Nanobody variants against a polyhydroxyalkanoic acid system protein

The site on this Zooshikellaceae polyhydroxyalkanoic acid system protein poses a problem of mixed chemistry. Nonpolar side chains on its helices lie near polar groups, and a binder must cover the former without leaving the latter buried and short of hydrogen-bond partners. All structures and binding outcomes here are predictions, with no experimental measurements behind them.

Target sequence: MANIEIKRTHGTTIEKAKQAVQQIADEMQSSMGLTCQWDSDYHLTFKQTGVQGSIKVTEERVEIDVKLNAIMKAFKGTIEQQINQRLDKLIKS

Starting nanobody (VHH) sequence: QLQLVESGGGLVQAGGSMRLSCAASRNIVRFTLGWHRQAPGKQRELVAKIWYVFATYADSVKGRFTISRDNTKNTVYLQMNSLKVEDTAVYYCAAFDHATNTEYWGQGTQVTVSS

In silico complex, binder last:
Amino acid sequence: MANIEIKRTHGTTIEKAKQAVQQIADEMQSSMGLTCQWDSDYHLTFKQTGVQGSIKVTEERVEIDVKLNAIMKAFKGTIEQQINQRLDKLIKS
Amino acid sequence: QLQLVESGGGLVQAGGSMRLSCAASRNIVRFTLGWHRQAPGKQRELVAKIWYVFATYADSVKGRFTISRDNTKNTVYLQMNSLKVEDTAVYYCAAFDHATNTEYWGQGTQVTVSS
């Protein structure tokens, strides 16, 4: 079991950060086949067979957690890199 | 059931390039797809695998080999550049269906790299 944990200060309003997260979720759903849904106003969950996780938006940060099964752990580095690249584009520190 | 058929192997000189293809009998979008190889007297080893847009490689082939796929043709590829004699092996296409935990294998294609 492999985990990715990312905490990124967004430097904007919680509502603008939520909009950025929605755009990331849309891109992930299109490119990765992930099912994404908001479980609450500021907590999004996503899943695909072998990959699951959440994104939490707070006043200060975007907090991303991804759990990968044993088969998917070989992809941990590339998944983490792509998440960080998308965050870099959308919520510039 | 998923059937996998490799093609593209053969003899190539060191430093050369070769592209392997693996045709799948049905849609492979959700699968983890990969290439493995087995040299004589050695254990089978992972070469590369791909899941959606994400690819990972064995250290021994990183920078020289590229895995890719064309979902419209149900095909996965392995582009092999800067080939070395130690790349000589039977190369197997593999697919893993995460929904059923089922693994499928092709019959393999021989790649021989001569000096």
């Amino acid at each position: 079991m492999a985990n990715i944990e990312i905490k990124r200060t967004h430097g904007t309003t919680i509502e603008k950060a939520k909009q950025a997260v929605q755009q990331i979720a849309d891109e992930m759903q299109s490119s990765m086949g992930l099912t994404c849904q908001w479980d609450s106003d500021y907590h999004l969950t996503f899943k695909q067979t072998g990959v699951q996780g959440s994104i939490k938006v707070t006043e200060e940060r975007v907090e991303i957690d991804v759990k990968l099964n044993a088969i998917m752990k070989a992809f941990k580095g590339t998944i983490e890199q792509q998440i960080n690249q998308r965050l870099d584009k959308l919520i510039k520190s | 059931q998923l059937q996998l058929v490799e093609s593209g192997g053969g003899l190539v000189q060191a430093g050369g390039s070769m592209r392997l293809s693996c045709a799948a009998s049905r849609n492979i979008v959700r699968f983890t797809l990969g290439w493995h190889r087995q040299a004589p007297g050695k254990q089978r080893e992972l070469v590369a695998k791909i899941w959606y847009v994400f690819a990972t490689y064995a250290d021994s082939v990183k920078g020289r080999f590229t895995i890719s796929r064309d979902n419209t043709k149900n095909t996965v590829y392995l582009q092999m550049n800067s080939l070395k004699v130690e790349d000589t092996a039977v190369y197997y296409c593999a697919a893993f269906d995460h929904a059923t935990n089922t693994e499928y294998w092709g019959q393999g294609t021989q790649v021989t790299v001569s000096s």

Numbering is sequential along each chain and follows no antibody scheme. Each design is made from, and compared with, the best so far, called the parent. Mutations always refer to the binder, whose binding loops are CDR1, CDR2 and CDR3.

Design 1. V53N puts an amide in CDR2. The starting nanobody cannot be placed reliably on the target, so the valine's contacts are unknown. Should the binder carry V53N, its predicted affinity holds roughly steady. Placement remains uncertain, and the parent is retained.

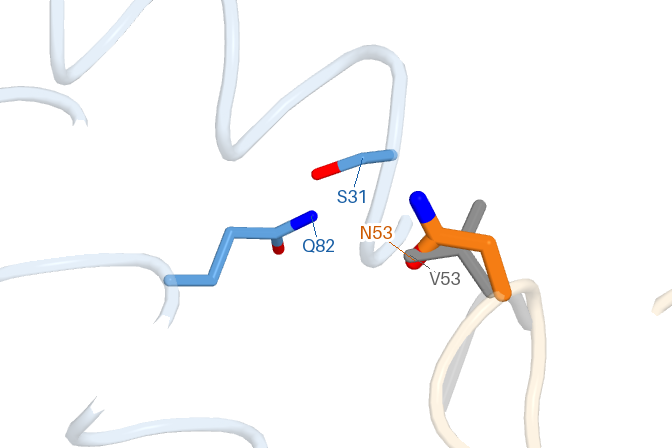
V53N near target S31 and Q82, with the old side chain gray, the new one orange and target residues blue. Each close-up shows one of several predicted models, with close polar atoms joined by dashes; the text follows the consensus of the predictions, so the two can differ.

Design 2. T56V replaces a CDR2 hydroxyl with a methyl group, again with no earlier contacts to go on. The predicted result is a gain in binding over the parent. The binder now adopts a defined position, with its V56 against target A74 and F75, a nonpolar patch that probably suits valine better than threonine. This design becomes the parent.

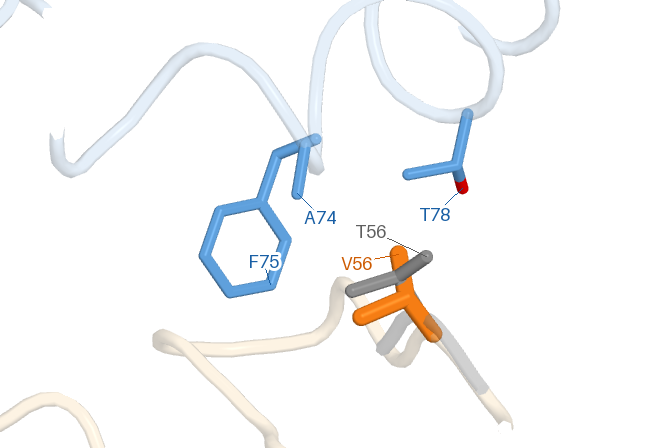
T56V with target A74, F75 and T78.

Design 3. T32N/Y52W alters a CDR1 threonine that touches target F75 and a CDR2 tyrosine that lies against target S31, M32 and G33 while hydrogen-bonding to Q48. Compared with the parent, this binder shows a large loss of predicted affinity. It can no longer be placed reliably, and the two mutations' effects cannot be separated.

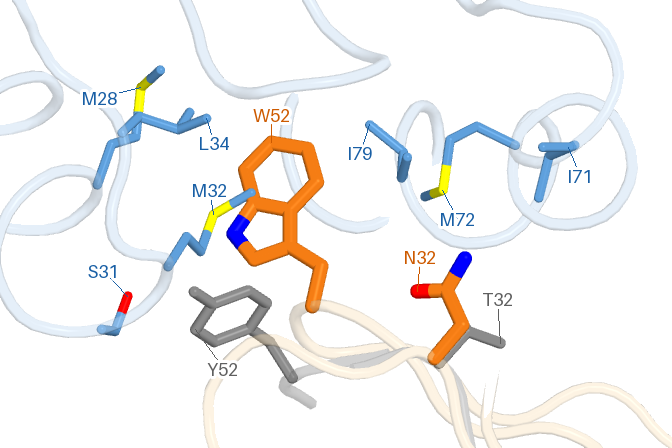
T32N/Y52W laid onto the parent's pose, with target residues including S31, M32, I71 and M72.

Design 4. Y52L/F54M removes two CDR2 rings: the tyrosine bonded to target Q48, and a phenylalanine contacting target M32, F75, T78, I79 and Q82. Predicted binding is impaired. No dependable arrangement emerges, perhaps because the more flexible replacements cannot reproduce the fit of the rings.

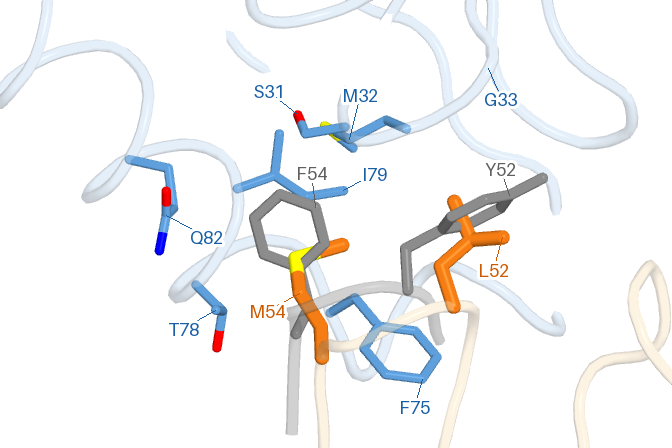
Y52L/F54M with target S31, M32, G33, F75, T78, I79 and Q82.

Design 5. Y52I/F96Y replaces the same tyrosine and adds a hydroxyl to a CDR3 ring resting on target I71. The prediction places this design below the parent. Its contacts are unresolved, and either the lost tyrosine or the added polarity could be responsible.

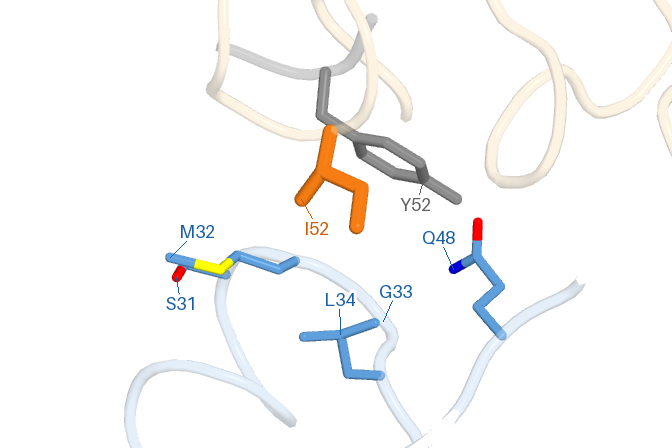
Y52I with target S31, M32, G33, L34 and Q48.

Design 6. Y52L alone exchanges the ring beside target S31, M32 and G33 for a branched aliphatic chain. With this mutation, affinity is expected to fall. The binding geometry again becomes uncertain, even with binder F54 intact. Leucine has neither a flat face nor a hydroxyl for target Q48, and both may matter.

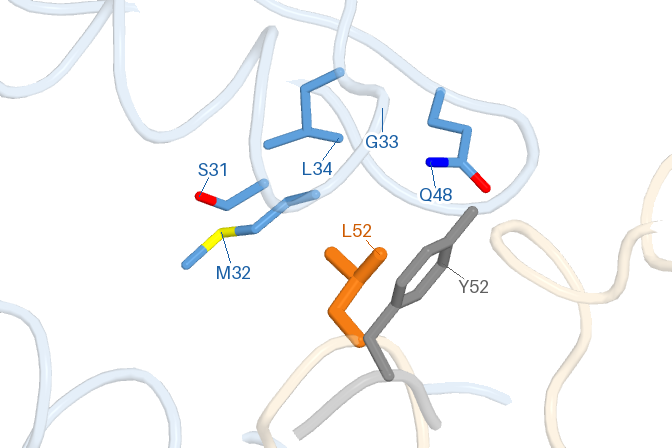
Y52L with target S31, M32, G33, L34 and Q48.

Design 7. Y52R/H98L changes that tyrosine and a CDR3 histidine touching target T49, I71 and M72. For modelled binding, the result is approximate parity with the parent. Binder R52 hydrogen-bonds to target Q48 and the M32 backbone, possibly standing in for tyrosine, while binder L98 keeps the histidine's partners. The parent is unchanged.

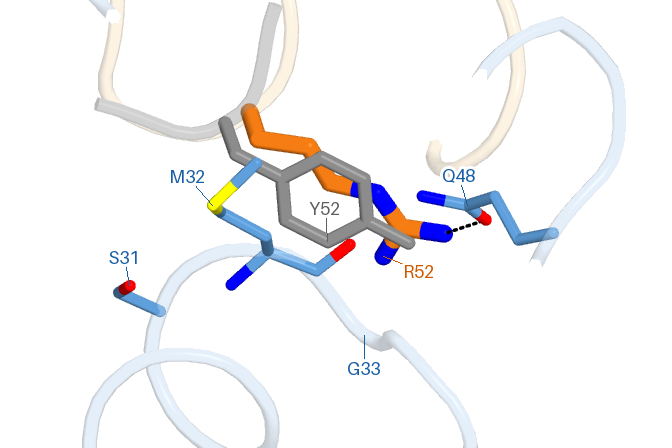
Y52R with target S31, M32, G33 and Q48.

Design 8. T32I/Y52A enlarges the residue beside target F75 and truncates the one bonded to target Q48. Relative to the parent, the binder shows essentially no change in predicted affinity, and the parent stays. Binder A52 touches only target M32, and binder W51 and F54 lose target Q48 and F75, respectively. However, binder I32 reaches target M72 as well as F75, and CDR3 engages target T49 more closely, including a hydrogen bond to its backbone. These changes may offset one another.

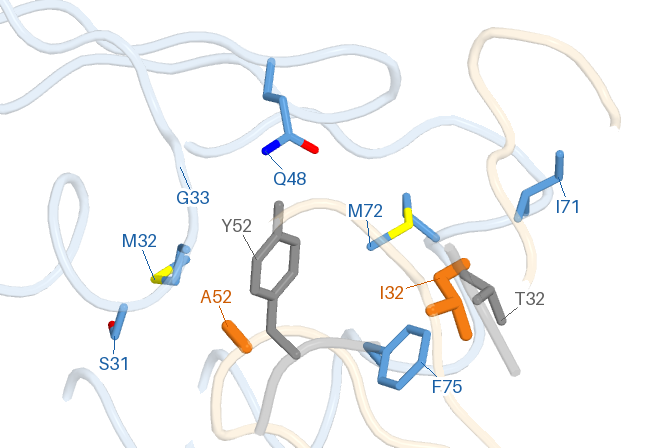
T32I/Y52A with target residues including M32, Q48, M72 and F75.

Design 9. V53N/H98L changes a valine that grazes target Q82 and the histidine against target T49, I71 and M72. Predicted binding is improved. Binder N53 hydrogen-bonds to target Q82, and leucine plausibly suits the histidine's largely nonpolar neighbours, all of which it retains. Neither mutation is isolated in this background, so the credit goes to the pair. Both join T56V in the new parent.

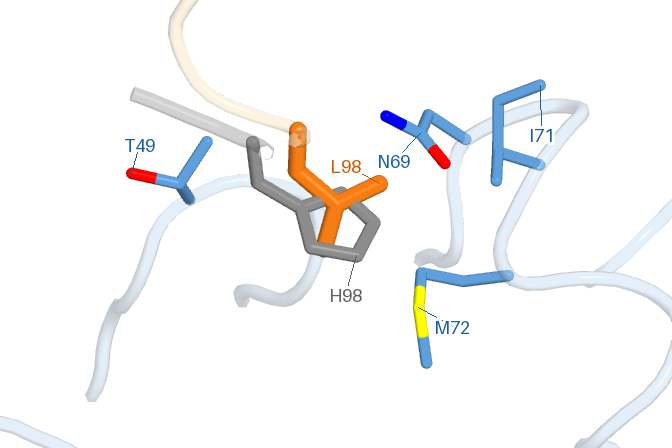
H98L with target T49, N69, I71 and M72.

Design 10. Y52A/A99R removes the ring bonded to target Q48 and lengthens a CDR3 alanine in marginal contact with target T49. Computation ranks it far below the parent. Binder A52 retains only target M32, and binder W51 loses target Q48. The arginine still only skims target T49, apparently offering no compensation.

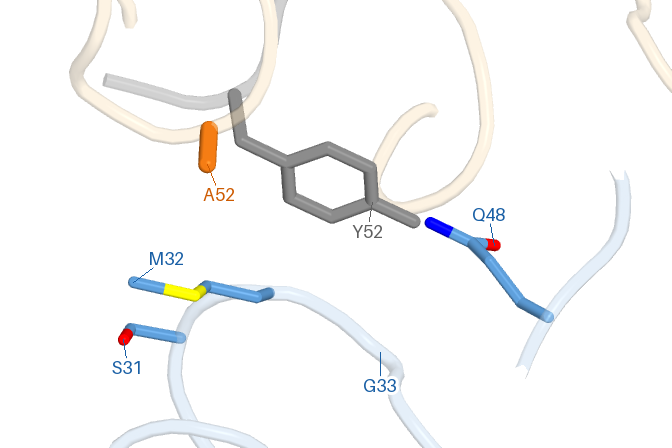
Y52A, from Y52A/A99R, with target S31, M32, G33 and Q48.

Design 11. Y52A alone shortens the side chain spanning target S31, M32, G33 and Q48. Should the binder carry it, predicted affinity falls sharply. The alanine touches only target M32, while binder W51 shifts from target M32 to I79. Lost packing and hydrogen bonding are the likely cause, which suggests that T32I compensates in design 8, although the parents differ.

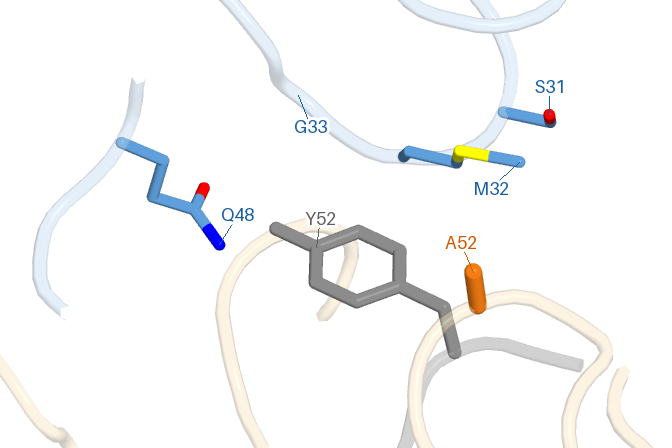
Y52A with target S31, M32, G33 and Q48.

Design 12. T32A/A99V trims the threonine against target F75 and enlarges the alanine at the edge of target T49. The computed result is a loss of binding relative to the parent. Binder A32 has no persistent contact and V99 remains peripheral, so lost CDR1 packing is a plausible, though unisolated, cause.

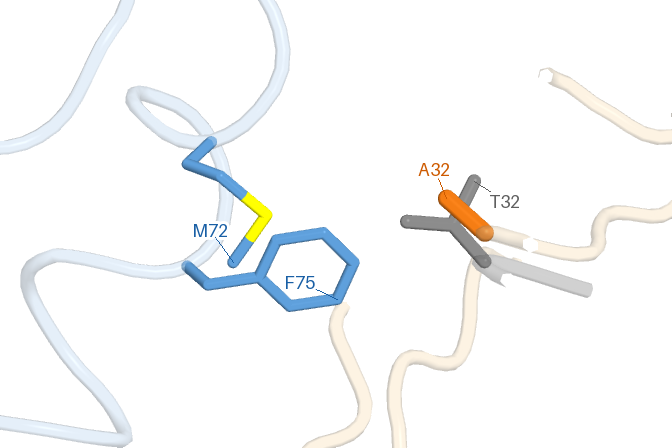
T32A with target M72 and F75.

Design 13. Y52W substitutes a larger ring for the tyrosine that covers target S31, M32 and G33 and bonds to Q48. Against the parent, this binder shows a loss of predicted affinity. Tryptophan keeps the packing partners but lacks the hydrogen bond, suggesting that aromatic bulk alone does not replace tyrosine.

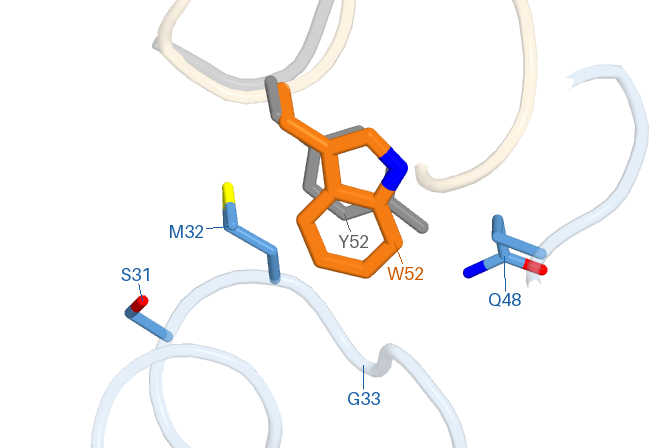
Y52W with target S31, M32, G33 and Q48.

Design 14. W51V/Y52I replaces both the tyrosine and the adjacent CDR2 tryptophan, which touches target M32, Q48, V51, M72 and F75. Modelled binding is severely impaired. The binder has no reliable placement, probably because removing both rings strips away much of its contact surface.

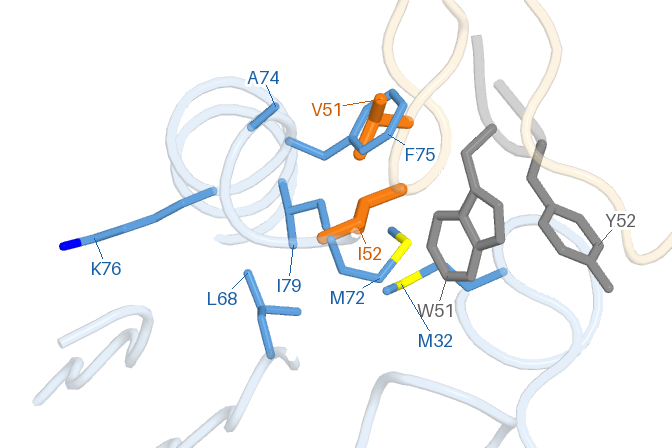
W51V/Y52I laid onto the parent's pose, with target residues including M32, M72, F75 and I79.

Design 15. L98Y puts a phenol ring where leucine meets target T49, I71 and M72. The prediction places it far below the parent. Tyrosine touches the same residues, so the contacts do not explain the loss, although its size or hydroxyl may fit poorly.

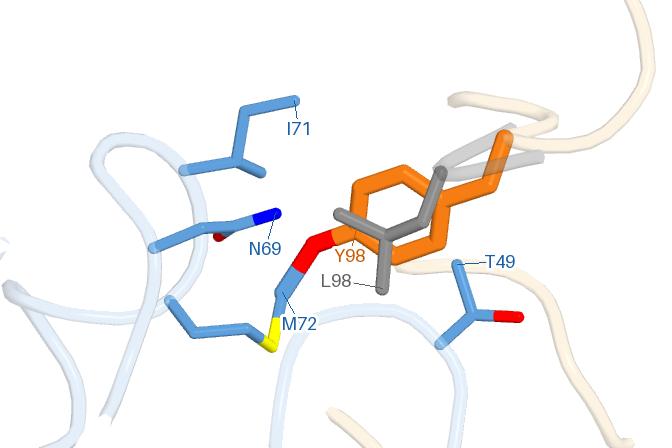
L98Y with target T49, N69, I71 and M72.

Design 16. W51V alone shrinks the residue bridging target M32, Q48, V51, M72 and F75. With this mutation, affinity is predicted to fall. Valine retains only target M72 and F75. Binder Y52 moves its hydrogen bond from target Q48 to the T49 backbone, binder R30 picks up target T49, and binder F96 loses target I71. The tryptophan thus appears to help position other parts of the interface.

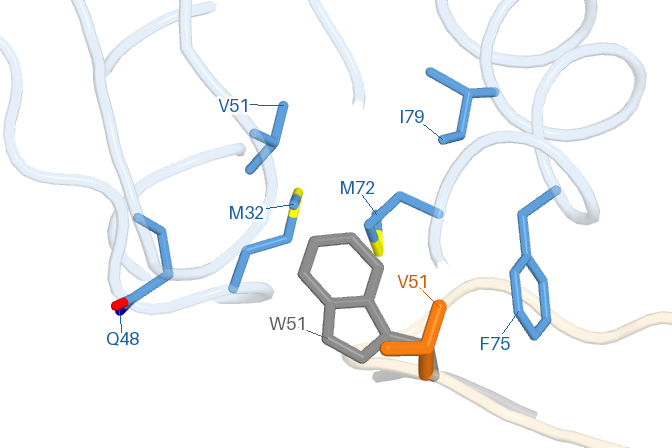
W51V with target M32, Q48, V51, M72, F75 and I79.

Design 17. Y52R/A55M changes the tyrosine bonded to target Q48 and a CDR2 alanine that brushes target T78. The result is a loss of predicted binding relative to the parent. Binder M55 adds no firm contact. Binder R52 bonds to the target M32 backbone but, unlike in design 7, misses Q48, which may contribute to the different outcome.

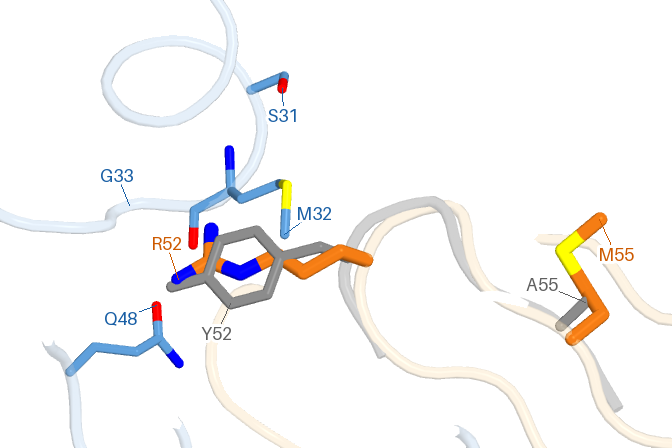
Y52R/A55M with target S31, M32, G33 and Q48.

Design 18. I28V/T32I changes two CDR1 residues, an isoleucine with no lasting target contact and the threonine against target F75. Compared with the parent, the binder shows a gain in predicted affinity. Binder V28 stays off the interface, while I32 meets target F75 with a larger, nonpolar side chain. That match is the likelier reason, but an indirect effect of I28V cannot be excluded. Both are carried forward.

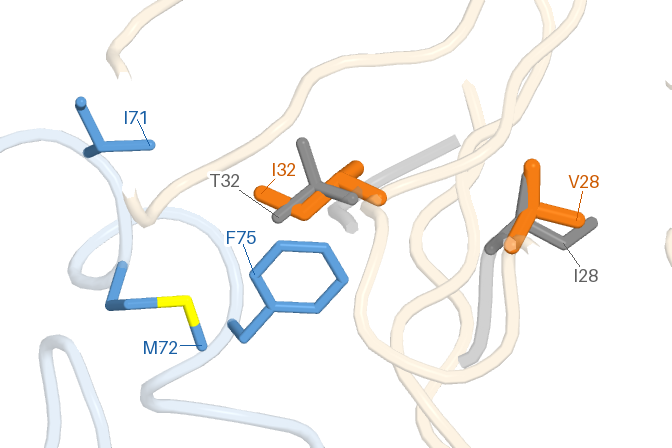
I28V/T32I with target I71, M72 and F75.

Design 19. Y52A/A99K replaces the tyrosine, now touching target M32 and bonded to Q48, and the alanine bordering target T49. Predicted binding is impaired. Binder A52 keeps only target M32, binder K99 hardly engages, and binder N53 loses its hydrogen bond to target Q82. The missing polar contacts may explain why this design falls behind even with binder I32 present.

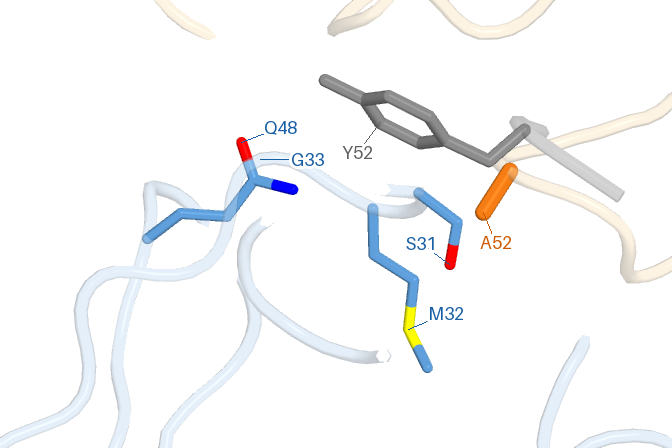
Y52A, from Y52A/A99K, with target S31, M32, G33 and Q48.

The best overall is design 18, which carries I28V/T32I/V53N/T56V/H98L. Its predicted binding is far better than that of the start, and its interface is modelled with moderate confidence.

Final sequence: QLQLVESGGGLVQAGGSMRLSCAASRNVVRFILGWHRQAPGKQRELVAKIWYNFAVYADSVKGRFTISRDNTKNTVYLQMNSLKVEDTAVYYCAAFDLATNTEYWGQGTQVTVSS

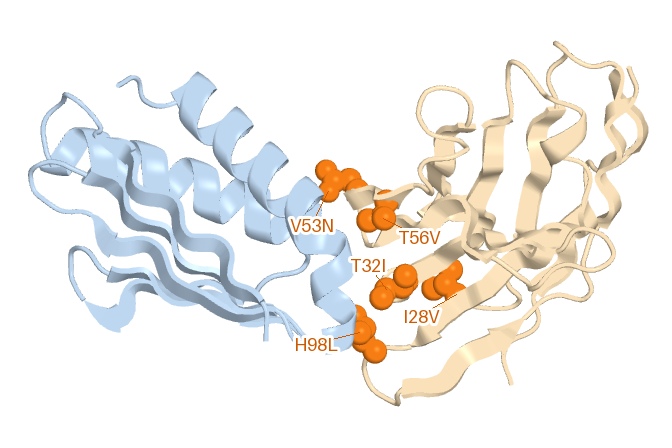
The final complex, with the target pale blue, the binder pale orange and side chains that differ from the start as orange spheres.

The predictions favor a broad nonpolar surface supported by hydrogen bonds from CDR2. Binder W51 and F54 supply large rings around target M32, with the tryptophan extending to target M72 and F75. Binder I32 and V56 provide branched aliphatic groups at target F75, which binder K49 also touches. Binder F96 and L98 cover target I71. For polar contacts, the predictions favor binder Y52 opposite target Q48 and binder N53 opposite target Q82. The preferences at binder positions 32, 53, 54 and 96 rest on paired mutations and are less certain.

The clearest changes to avoid in the binder are valine at 51, tyrosine at 98, and alanine, leucine or tryptophan at 52, each of which lowers predicted binding on its own. Replacements for Y52 at best draw level, and only alongside a second mutation. Alanine or asparagine at 32 appears only in poorer designs, and larger side chains at 55 or 99 find no firmer contact with the target.